# Designing a minibinder for sulfur carrier protein ThiS

Target, sulfur carrier protein ThiS: MQITLNGEPRQVNPGMTVAMLLEELSEATGRDPRGVAVERNLEIVPKSEHAFTVLEEGDRLELVQFVGGG

Starting binder: SMSIEEMLRIVRELQEKVKKMDDEEVYKKWDEIIEIARELAEEIEDPGVDELVDRIASLPDEKRKKMAKRAILYLIEFFEVVAEILLEEEQ

The two are predicted to dock like this:
């Protein structure tokens, strides 16, 4: 399943949530996954919705990350 | 200069005030709230924080009217998390 992450194509497993994606990114970067703001398909995804927002084929995600925690 | 504890207090106080507002009230106070957010961002000096403030502040007027409360609470929540991370790093 393919999504766009900050303008770049990315393969993700079906059923992956925003929270799971942020955890994967955290493991790769070493940055705190709490420090990420998420917009999905031009809509804000609040932190309370990260665990319940299931990614779909062709989703466009824009992430903004707090850098200082790294 | 502002301590991280003072920043968190300001963020939580603003959060409580905004939670009691509706979209129309938040929309009317938009510039005031964004000014507070920019002052907090100036103290943090983080490119990610600066980017989020700019994105929310640049929302077109039509989106502001429809989702002012959701957008502002989202921004405030981000500041709260950032302040919590910074406090953990100071220990």
């Amino acid at each position: 399943m393919q999504i766009t992450l900050n303008g770049e194509p990315r393969q993700v497993n079906p059923g992956m949530t925003v929270a799971m994606l942020l955890e994967e990114l955290s493991e790769a970067t070493g940055r705190d996954p709490r420090g990420v703001a998420v917009e999905r398909n031009l809509e804000i995804v609040p932190k309370s919705e990260h665990a319940f927002t299931v990614l779909e084929e062709g989703d466009r995600l824009e992430l903004v990350q707090f850098v200082g925690g790294g | 200069s502002m301590s991280i504890e003072e920043m968190l207090r300001i963020v939580r106080e603003l959060q409580e005030k905004v939670k009691k507002m509706d979209d129309e009230e938040v929309y009317k106070k938009w510039d005031e709230i964004i000014e507070i957010a920019r002052e907090l961002a100036e103290e943090i000096e983080d490119p990610g924080v600066d980017e989020l403030v700019d994105r929310i502040a640049s929302l077109p007027d039509e989106k502001r009217k429809k989702m002012a409360k959701r957008a502002i609470l989202y921004l405030i929540e981000f500041f709260e998390v950032v302040a919590e991370i910074l406090l953990e790093e100071e220990q």

All structures and outcomes here are computed predictions, untested by experiment.

## The central aromatics and their surroundings

Q: Can you tell me whether binding gets worse or better with the binder swaps R55→K, M67→N, Y74→M and E77→Q?

A: Worse, by prediction, so the starting design remains the current lead. In the lead, Y74 lies against target A37, I44 and P46 and hydrogen-bonds to the backbone of target V38. Methionine lacks both ring and hydroxyl, but the variant has no reliable pose, and any of the swaps could contribute.

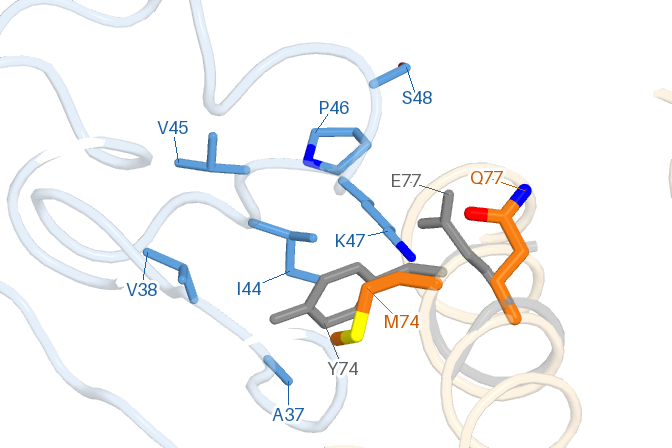
Y74→M and E77→Q near target V38, I44 and K47, with old side chains gray, new ones orange and target residues blue. The close-ups each come from a single predicted structure, whose polar contacts are dashed; the text goes by what most predictions agree on, which may be fewer bonds.

Q: I'm tempted to drop F78→H. Would I miss a better binder?

A: No, predicted binding declines sharply. Binder F78 covers target G35, V36, A37 and F66. The smaller, more polar histidine probably suits this nonpolar patch poorly, and no convincing complex emerges.

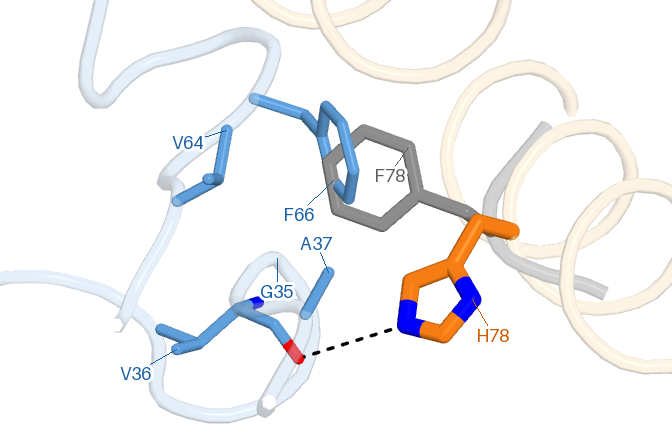
F78→H beside target G35, V36, A37 and F66.

Q: Do D46→Y, K63→F, F78→L and V82→W make this a better binder?

A: No, a far worse one is predicted, with its placement uncertain. In the current lead, D46 hydrogen-bonds to the target backbone at V67 and G68, K63 does so at L42, and both F78 and V82 touch target F66. Lost polar bonds and reshaped packing could both matter.

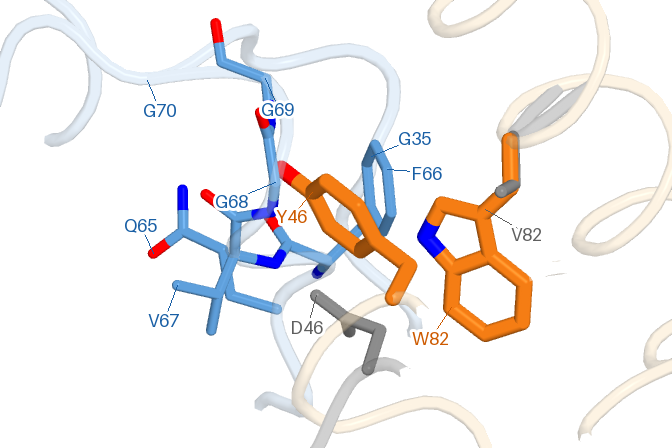
D46→Y and V82→W, overlaid on the earlier pose, near target F66, V67 and G68.

Q: If we make I4→V, do we lose affinity?

A: No, predicted affinity is about the same. Neither side chain makes lasting target contact from the binder's first helix. The current lead keeps I4.

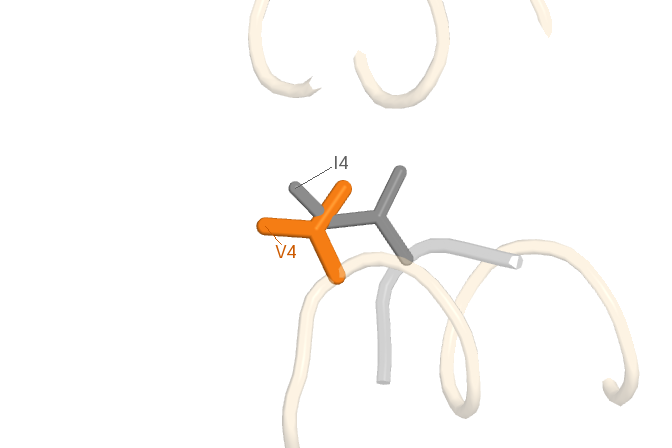
I4→V, with no target residue close enough to draw.

Q: Does binding get worse or better with D46→F, E51→W, A71→L and E89→Y?

A: Much worse, the prediction says. Phenylalanine cannot supply the side-chain hydrogen bonds of binder loop residue D46. The other swaps add bulk near target V64, I44 and G69, respectively. Crowding is plausible, but there is no trustworthy pose to confirm it.

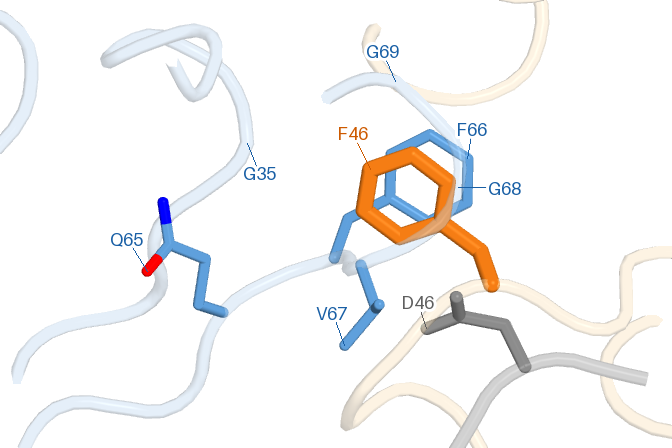
D46→F, overlaid on the earlier pose, near target F66, V67 and G68.

Q: Would dropping F78→A from the panel mean missing a better binder?

A: No, drop it; computed binding declines. The variant has no well-defined pose. Alanine removes the ring from the binder's fourth helix, presumably leaving the patch around target A37 and F66 poorly covered.

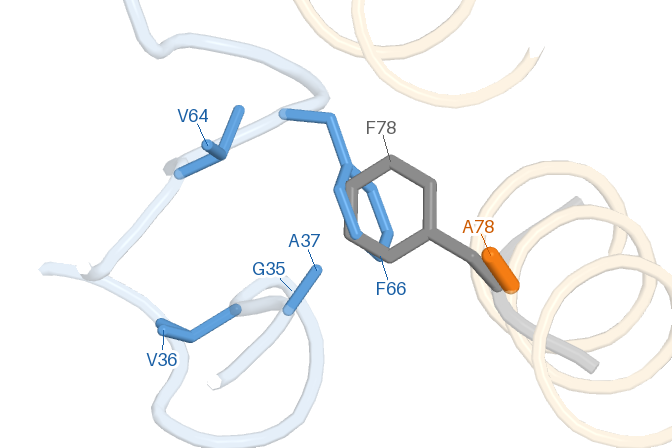
F78→A beside target G35, V36, A37 and F66.

Q: Do A37→I, F78→Y, F79→Y and I85→A improve the binder?

A: No, it is predicted to be far worse and cannot be placed reliably. Binder A37 and F79 have no stable target contacts, whereas I85 rests on target D32, R34 and F66. Shortening I85 or adding a hydroxyl to F78 may hurt, though neither swap is isolated.

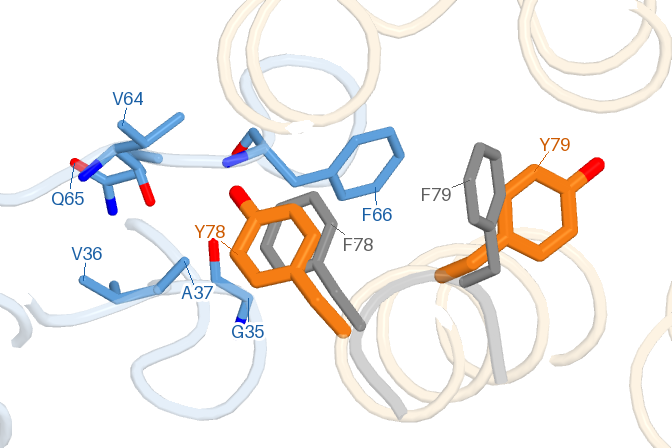
F78→Y and F79→Y, overlaid on the earlier pose, near target V36, A37 and F66.

## The rim of the interface

Q: If we make V81→G, do we lose affinity?

A: No, we gain a great deal of predicted affinity, and this variant becomes the current lead. Binder V81 presses against target R34, while glycine only grazes R34 and K47. Contacts appear elsewhere: binder L52 meets target V64, Y74 packs against target V38, and the E77 backbone hydrogen-bonds to target K47. Glycine usually costs helix stability, but removing the branched side chain may let the fourth helix settle closer.

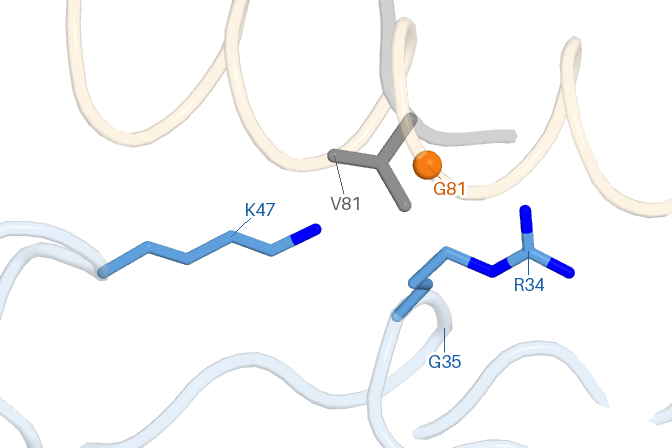
V81→G near target R34, G35 and K47.

Q: Can you tell me whether L86→W makes binding worse or better?

A: Worse, by prediction, so L86 stays. Both side chains contact target F66 from the fourth helix. The larger ring finds no new partner, and the contacts do not explain the decline.

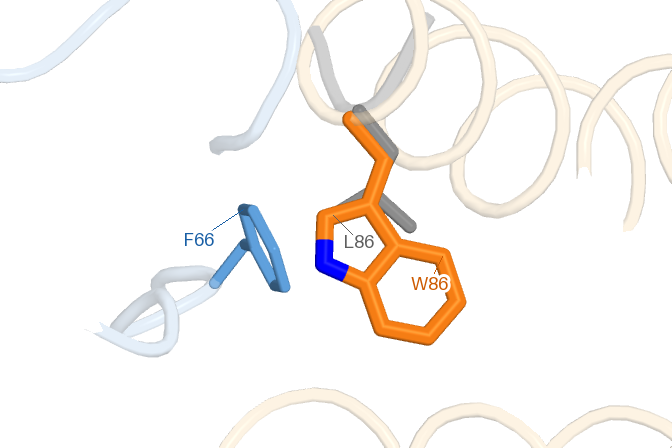
L86→W beside target F66.

Q: I'm tempted to drop the variant with D23→N, R55→K, M67→Q and E89→R. Would I miss a better binder?

A: Yes, keep it; it is predicted to bind better, and all four swaps join G81 in the current lead. On the third helix, K55 preserves the salt bridge to target E39 but gives up contact with target V64. Q67 trades packing against target I44 for a hydrogen bond to target E43. R89 brushes the target's tail, and N23 stays off the interface. Lysine and glutamine plausibly suit those target glutamates, but no single swap can take the credit.

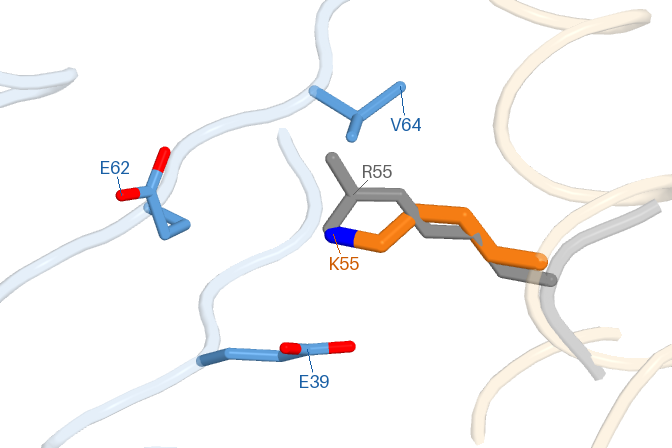
R55→K near target E39, E62 and V64.

Q: Do D46→S, E51→L, E77→P and R89→G make this a better binder?

A: No, the modelled binder is far worse, with no dependable pose. Binder E77 holds target K47 through both backbone and side chain, and proline could distort its helix. Serine may also be too short to reproduce the bonds from binder D46 to the target's tail.

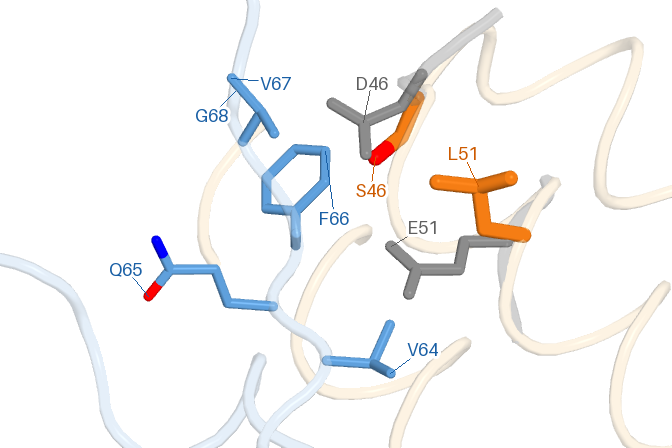
D46→S and E51→L, overlaid on the earlier pose, near target V64, F66 and V67.

## Along the fourth helix and its neighbours

Q: If we make K29→N, V49→L, E51→K and Y74→F, do we lose affinity?

A: Yes, predicted affinity falls. Binder F74 retains the packing against target A37, V38, I44 and V45, but without the hydroxyl it loses the bond to the V38 backbone. K51 still touches target V64, L49 loses a faint contact with target F66, and N29 has no target partner. The missing hydrogen bond is a reasonable suspect, though unproven.

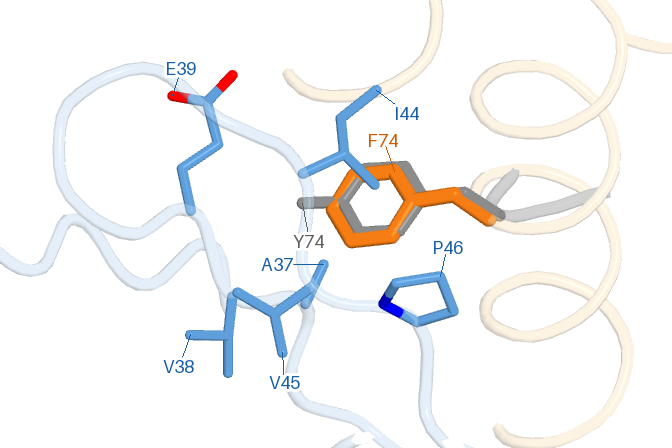
Y74→F beside target A37, V38, I44 and V45.

Q: Does binding get worse or better with E90→L?

A: Neither, as far as the prediction shows. This position near the binder's end makes no persistent target contact with either side chain. The current lead keeps E90.

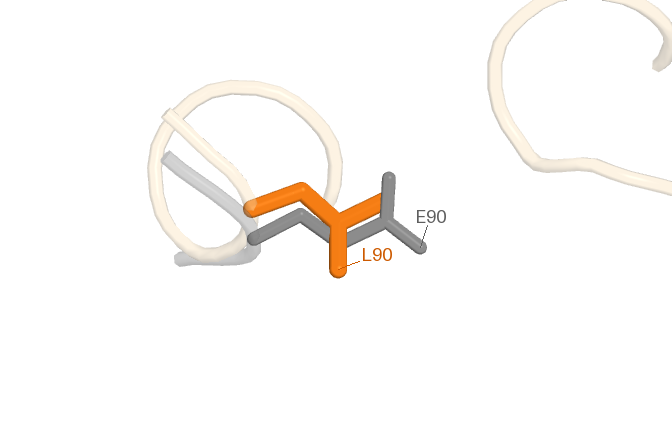
E90→L, with no target residue near enough to show.

Q: Would dropping the variant with K55→I, R70→L, F78→V and E88→K mean missing a better binder?

A: No, drop it; computed binding declines steeply, and its pose is unresolved. Binder K55, R70 and E88 form salt bridges with target E39, E49 and R34, respectively. The swaps remove or reverse those charges and also take away the F78 ring, so several causes are possible.

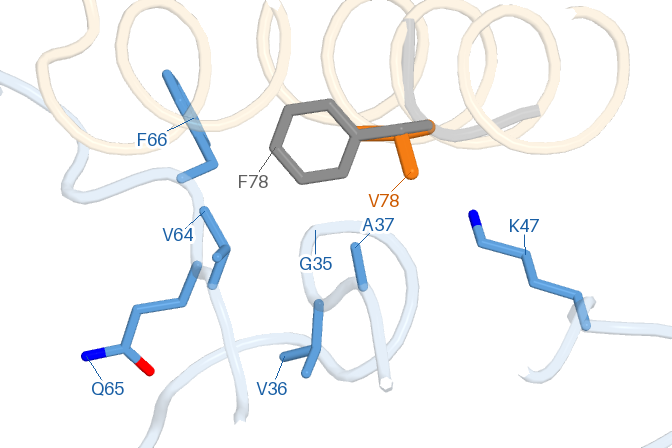
F78→V, overlaid on the earlier pose, near target G35, V36, A37 and F66.

Q: Does Y74→L make this a better binder?

A: No, a far worse one is expected. Leucine keeps contact with target I44 but loses A37, V38 and V45, along with the hydrogen bond to V38. The bond from the binder's E77 backbone to target K47 also disappears, suggesting that tyrosine helps seat this stretch of helix.

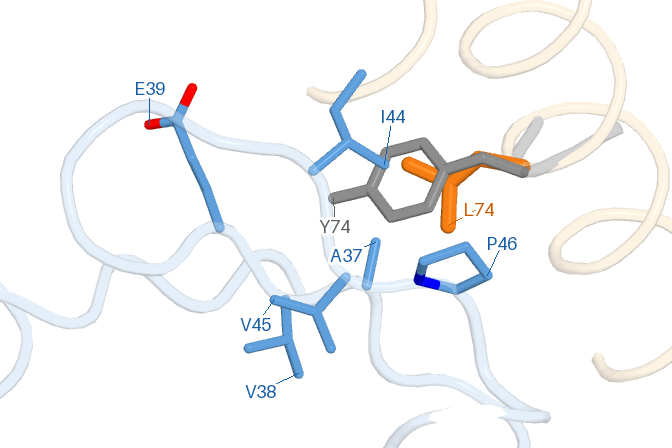
Y74→L beside target A37, V38, I44 and V45.

Q: If we make I72→A, Y74→F, G81→D and R89→A, do we lose affinity?

A: Yes, predicted affinity falls greatly. Binder D81 adds packing, a hydrogen bond to the backbone of target G35 and a salt bridge with target K47, and binder K63 bonds to target L42. However, F74 loses the bond to target V38, L52 leaves target V64, and the E77 backbone releases target K47. A89 no longer reaches the target's tail, and position 72 stays off the interface. Refilling position 81 may undo the closer fit, though the other swaps could share the blame.

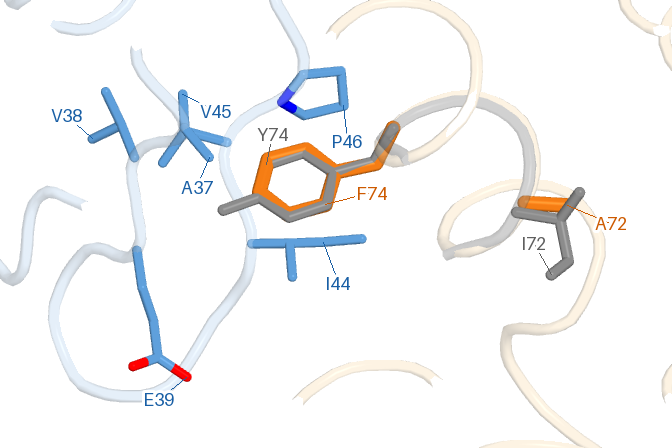
Y74→F and I72→A, with target A37, V38, I44 and V45.

## The whole interface

The best design carries D23→N, R55→K, M67→Q, V81→G and E89→R, and is predicted to bind far better than the start.

Final binder: SMSIEEMLRIVRELQEKVKKMDNEEVYKKWDEIIEIARELAEEIEDPGVDELVDKIASLPDEKRKKQAKRAILYLIEFFEGVAEILLEREQ

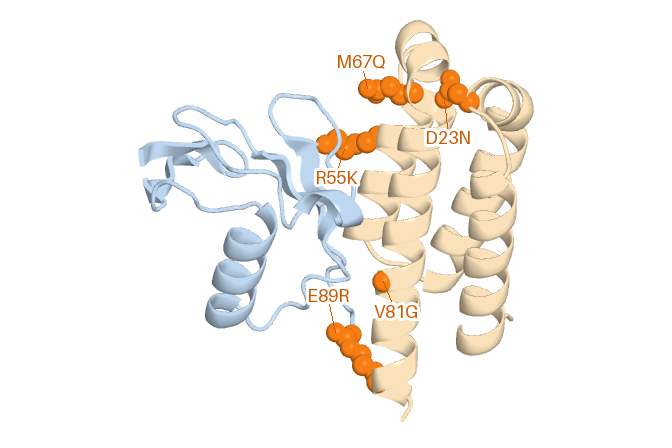
The final complex, with the target pale blue, the binder pale orange and side chains that differ from the start as orange spheres.

The predictions favor two aromatic anchors on the binder's fourth helix: F78 for the nonpolar patch at target G35–A37 and F66, and Y74 for packing combined with a hydrogen bond to target V38. Nearby, they favor glycine at binder position 81 and leucine over tryptophan at 86.

Polar partners surround this centre: binder D46 for the backbone of the target's tail, K55, Q67 and R70 for target E39, E43 and E49, E77 for target K47, and E84 and E88 for target R34. The case for these is weaker, resting on contacts and combined swaps.

The predictions argue against shrinking either anchor or making position 78 polar and, less directly, against stripping salt bridges, placing proline in the helix or adding bulk at the rim. New contacts at one position are best weighed against those lost across the rest of the interface.